# Nanobody mutations against the chemotaxis protein CheY

Target, bacterial CheY: MTRILILDDDYLVRDMLERLMRRARYDVETAEDGAQALRLHRRHPVDLVITGILTPGEKGLGTLAEFRRSDPAVKIIAISGGGRIGPLSGMRAAALSGADRTFAKPVDTALLLAAVEELSAPPRLRSISSFENTPASQGR

Starting nanobody, numbered sequentially like the target: QVQLVESGGGLVQVGGSLRLSCVVSGSDFGLSIIGWYRQAPGKRREMVADIIGGVLPEYAGSVKGRFTISRDNAKKTSYLQMNNVKPEDTGVYYCRLDFGSDYWGQGTQVTVSS

Backbone model:
Amino acid sequence: MTRILILDDDYLVRDMLERLMRRARYDVETAEDGAQALRLHRRHPVDLVITGILTPGEKGLGTLAEFRRSDPAVKIIAISGGGRIGPLSGMRAAALSGADRTFAKPVDTALLLAAVEELSAPPRLRSISSFENTPASQGR
Amino acid sequence: QVQLVESGGGLVQVGGSLRLSCVVSGSDFGLSIIGWYRQAPGKRREMVADIIGGVLPEYAGSVKGRFTISRDNAKKTSYLQMNNVKPEDTGVYYCRLDFGSDYWGQGTQVTVSS
């Protein structure tokens, strides 16, 4: 079962995202700040992080970058403030900091769930290298 | 200030159909859970259906396959389509919004006659 960590300092957003992901049958952990999120991930790694990026000030980008630096395999979805110039700027900053997907608030729930499902799929298997082949040496 | 207003209740014959509406004002409708509950005289209010984020519905076993919950985020409206109604569907139907706190409408009466 895919394990998801939801990081947002807004209790209502965190609670609603948790309930959405649990109804979608994911295993969910929540954190209200980046330090807690990083500790939870280190003790019991998650497969995917959904993190809020607050504007102004773009709070949360440092935590996102630390997740990416410390765990290249974890998938990261960033959610930025809604509507206007701010959300687009935050989405771009999150992508540059290592997010695999970015969303603006208000979150399109169907697109968010589709992204979680896509990022939770088994890792891409080797590309051409398995074809170029040494089948005997690969095991799995 | 959150307000919920139900409409669409009334008299319906067994096997018939009815659509209830709940208009929400004063709140962010996006990630909320919106649902429908019902209460027959002398009984507890029970869940009928709810939907989170507009995309993941859940239903009471007694209404699965007959009722459909949906919502229109632009109109801030939830719908309960009631098909193939039965006498036990009679009651006051309440709209509920869960957005950190519970908000309830005043209810709309549905009466199923044979």

All structures and binding effects here were computed rather than measured, so they may be mistaken.

1. I52V underperformed the starting nanobody in silico and was dropped. In CDR2, I52 had packed against R19, L20 and R23 on a CheY helix. The shorter valine kept the latter two but lost R19. Elsewhere, the nanobody gained a salt bridge and some packing, while its R96 came near the like-charged R19 of CheY. The lost reach may have outweighed the gains.

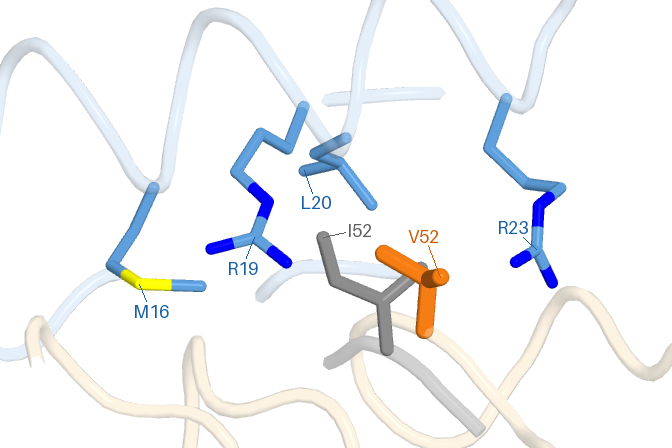
I52V beside CheY M16, R19, L20 and R23, with the old side chain gray, the new one orange and target residues blue. Throughout, dashed lines are the polar contacts of just the one model drawn; only those that persist from model to model count as bonds in the text.

2. F99Y had a positive predicted effect, and this variant became the current lead. The CDR3 phenylalanine had only grazed CheY L12, whereas tyrosine packed against both L12 and M16. No hydrogen bond to the target appeared for the added hydroxyl, so the benefit probably came from the ring covering these nonpolar side chains more fully.

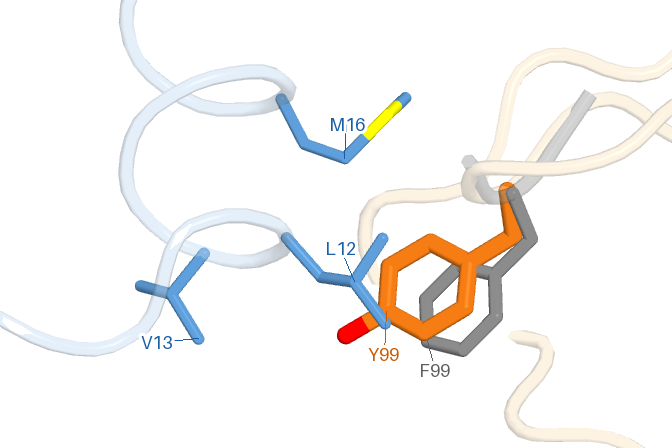
F99Y with CheY L12, V13 and M16.

3. G53Q underperformed the current lead by a wide margin in silico. The CDR2 glycine had lain at the edge of contact with CheY T109, and with glutamine there, no reliable binding arrangement emerged. Glycine needs little room and allows unusual backbone angles, either of which might have mattered in this loop.

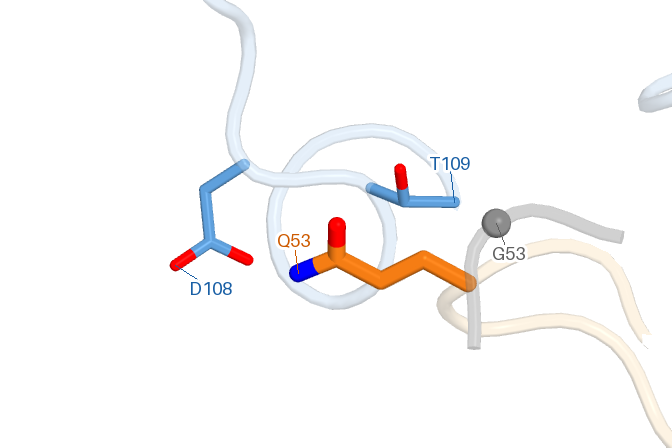
G53Q overlaid on the earlier design's pose, with CheY D108 and T109.

4. For G100D, the predicted effect was strongly negative. Aspartate at this CDR3 position packed against CheY L12, which glycine had hardly reached. More contact was not necessarily helpful: a carboxylate pressed against leucine can lose surrounding water without gaining a polar partner. The loop may also have depended on glycine's flexibility.

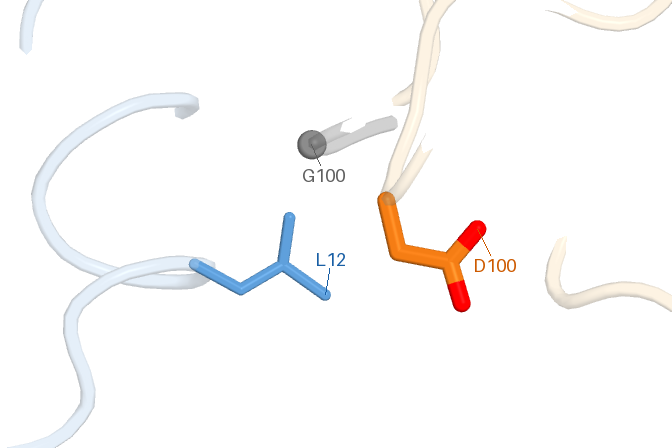
G100D with CheY L12.

5. L56S greatly underperformed in silico. The CDR2 leucine had rested against CheY R23, A24 and L113 while making a backbone hydrogen bond to R23. The serine variant could not be placed on the target with confidence. A small polar side chain presumably left too much of this largely nonpolar patch uncovered.

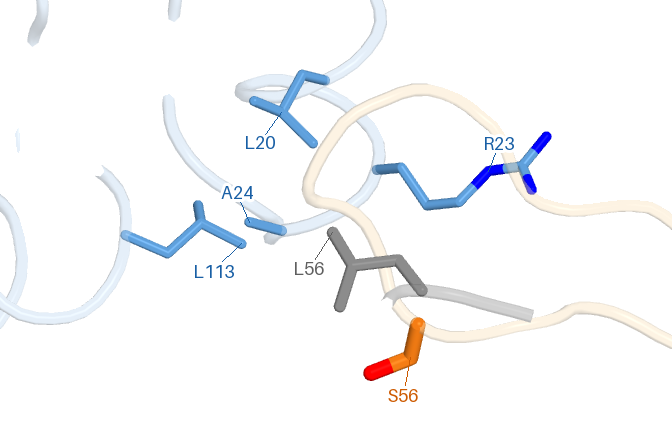
L56S overlaid on the earlier design's pose, with CheY L20, R23, A24 and L113.

6. E58R and D98E together outperformed the current lead in silico, and both were carried forward. In CDR3, E98 preserved the salt bridge that D98 had made with CheY R19. In CDR2, R58 still packed against CheY R23 but replaced a salt bridge with a pairing of like charges. Nanobody V55 also gained contact with CheY L113. Arginines can stack despite their charge, but this comparison alone could not assign credit to either mutation.

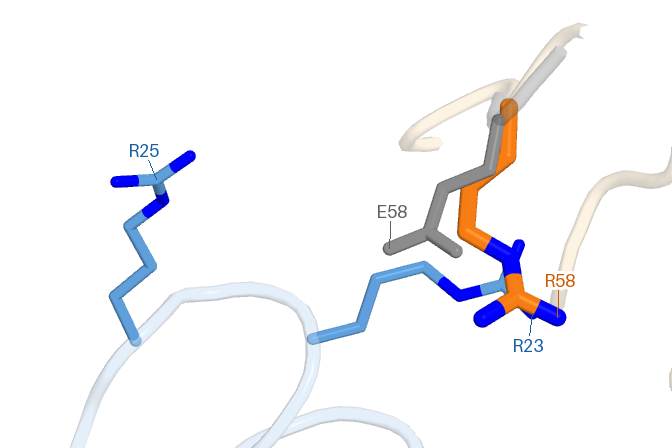
E58R with CheY R23 and R25.

7. The predicted effect of L31F with I33V, both in CDR1, was negative. F31 packed against CheY M16 and L17, just as leucine had. V33 merely brushed CheY M16 and R19, whereas isoleucine had packed against M16. Looser packing at position 33 was a plausible cause, although the bulkier ring at 31 could also have contributed.

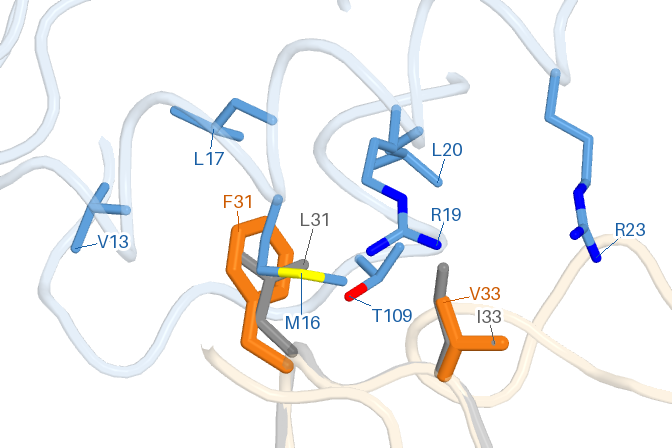
L31F and I33V with nearby CheY residues, including M16, L17 and R19.

8. R58D underperformed the current lead in silico. It removed the like-charge pairing with CheY R23, but the short aspartate scarcely reached that residue and formed no salt bridge. Nanobody V55 also lost its contact with CheY L113. The packing that came with arginine seemed to be worth more than relief from repulsion.

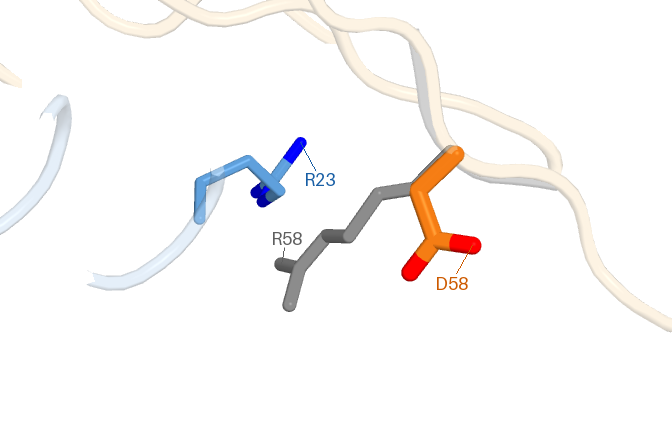
R58D with CheY R23.

9. Combining D50W and Y99D had a sharply negative predicted effect. In the current lead, D50 of CDR2 formed a salt bridge with CheY R23, and Y99 covered CheY L12 and M16. The variant yielded no dependable model of the complex. Replacing a charge partner with a bulky ring, or putting an acid against a nonpolar surface, could each have been responsible.

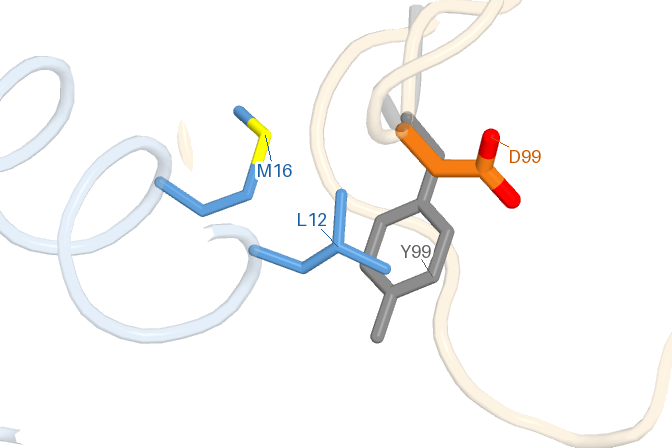
Y99D overlaid on the earlier design's pose, with CheY L12 and M16.

10. With I52Y, the nanobody underperformed in silico. Tyrosine kept isoleucine's contacts with CheY R19, L20 and R23, added packing against M16 and T109, and hydrogen-bonded to the M16 backbone. Nanobody D50 also gained a backbone hydrogen bond with CheY R23. However, nanobody L31 and I33 both lost their packing on CheY M16, suggesting that the ring displaced its neighbors. Since valine had also fallen short, isoleucine appeared to be about the size this site accommodated.

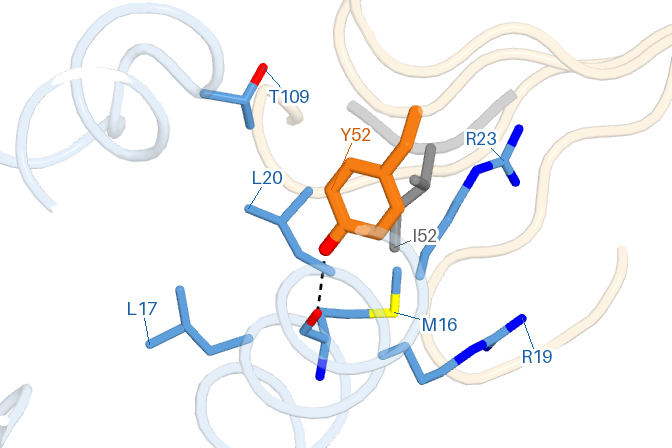
I52Y with CheY M16, L17, R19, L20, R23 and T109.

11. G53H was strongly negative in its predicted effect. In the current lead, G53 made a backbone hydrogen bond with CheY T109. Histidine, like glutamine before it, left the binding arrangement uncertain. Similar results from two different side chains pointed toward a limit on space or backbone shape.

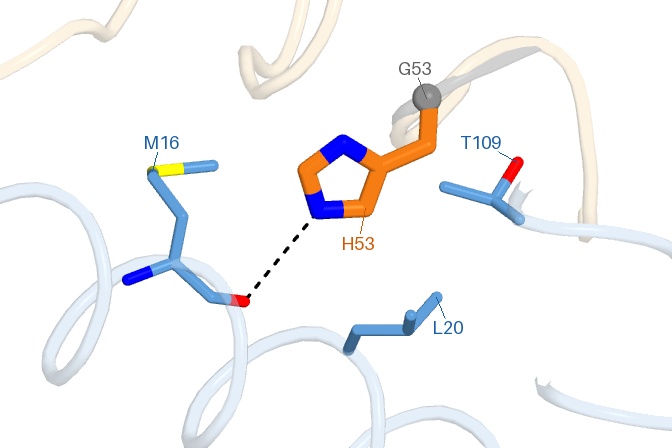
G53H with CheY M16, L20 and T109.

12. R58E, which restored the original residue while retaining E98, underperformed in silico. Glutamate packed against CheY R23 and recovered the salt bridge, yet nanobody V55 again lost CheY L113. This reversal isolated position 58 and showed that arginine was preferred in this background. Both acids had cost the same V55 contact, so R58 may have helped position CDR2.

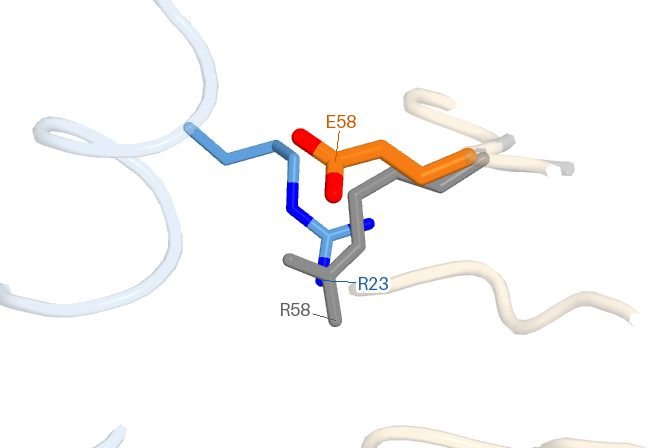
R58E with CheY R23.

13. G30T and G54N jointly outperformed the current lead in silico, and the variant took its place. Neither glycine had made a lasting contact with the target. T30, in CDR1, packed against P106 in a CheY loop. N54, in CDR2, hydrogen-bonded to CheY T109 through both backbone and side chain, and to the backbone of A110. Nanobody I52 gained packing on CheY M16, while G53 gave up its hydrogen bond to T109. Both new side chains seemed to engage underused surface, but their separate contributions were unknown.

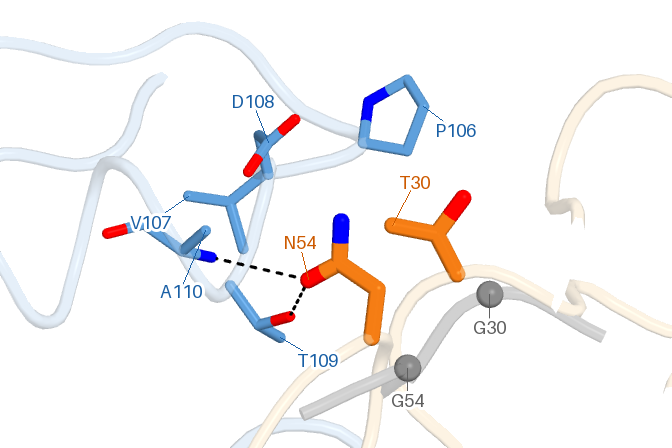
G54N and G30T with CheY P106, V107, D108, T109 and A110.

14. Pairing L31S with G53K gave a heavily negative predicted effect. L31 had packed against CheY M16 and L17, while G53 lightly touched CheY T109. No credible pose was found for the variant. Serine offered little nonpolar surface, and lysine added bulk where glutamine and histidine had been poorly tolerated, so either mutation might have sufficed.

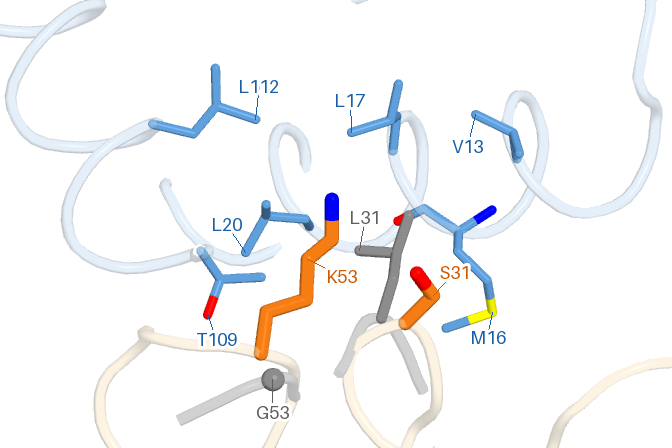
L31S and G53K overlaid on the earlier design's pose, with CheY residues including M16, L17 and T109.

15. V55T with L56Y underperformed markedly in silico. T55 retained valine's packing on CheY T109, A110 and L113. Y56 retained leucine's packing on CheY R23, A24 and L113, along with the backbone hydrogen bond to R23. Only the contact between nanobody I52 and CheY M16 was lost, which hardly explained so large a drop. The added hydroxyls or the larger ring may have suited this nonpolar patch poorly.

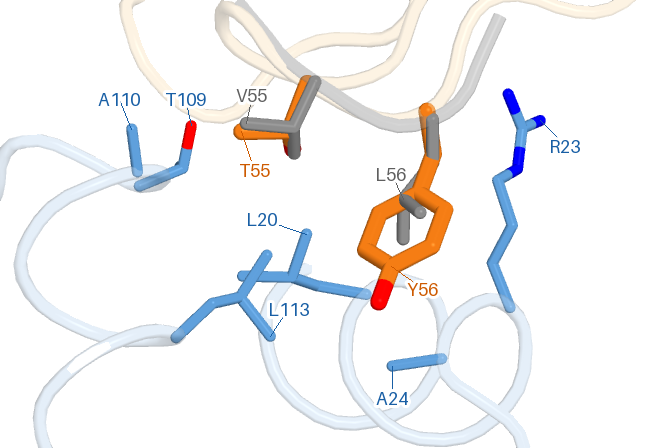
L56Y and V55T with CheY L20, R23, A24, T109, A110 and L113.

16. For D50W with L56D, the predicted effect was severely negative, and no trustworthy complex emerged. Tryptophan could not supply the salt bridge from D50 to CheY R23, and aspartate put a charge where leucine had packed against CheY R23, A24 and L113. D50W had only been tried alongside other mutations, so its own cost remained unresolved.

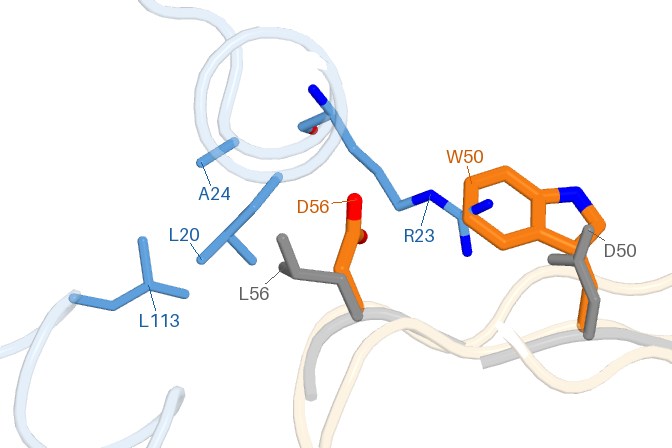
L56D and D50W overlaid on the earlier design's pose, with CheY L20, R23, A24 and L113.

The best design was variant 13, which carried G30T, G54N, E58R, D98E and F99Y. It far outperformed the starting nanobody in silico, and its interface was modelled with confidence.

Final nanobody: QVQLVESGGGLVQVGGSLRLSCVVSGSDFTLSIIGWYRQAPGKRREMVADIIGNVLPRYAGSVKGRFTISRDNAKKTSYLQMNNVKPEDTGVYYCRLEYGSDYWGQGTQVTVSS

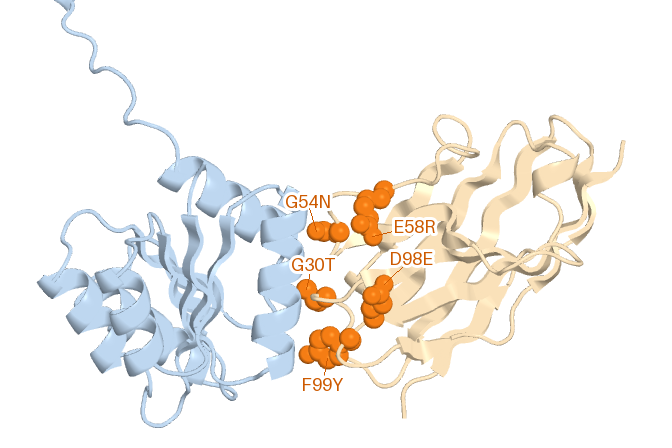
The final complex, with CheY pale blue, the nanobody pale orange and side chains that differ from the start as orange spheres.

Against CheY, the predictions favored well-fitted nonpolar side chains over the helical surface. Nanobody L31, I33 and I52 gathered around target M16, with I52 also covering L20. Nanobody V55 and L56 shared target L113, and tyrosine at 99 covered target L12 and M16. The preferred design supplied acids at 50 and 98 for target R23 and R19, but arginine at 58 to pack against R23. Threonine at 30 and asparagine at 54, favored as a pair, added packing on target P106 and hydrogen bonds to T109 and A110.

The predictions argued against bulky replacements for nanobody G53, aspartate in place of G100, acids at 58, and either shrinking I52 or making it aromatic. Every variant that replaced nanobody L56 also fared much worse. Extra contacts or salt bridges were not enough to improve predicted binding when neighboring packing was lost.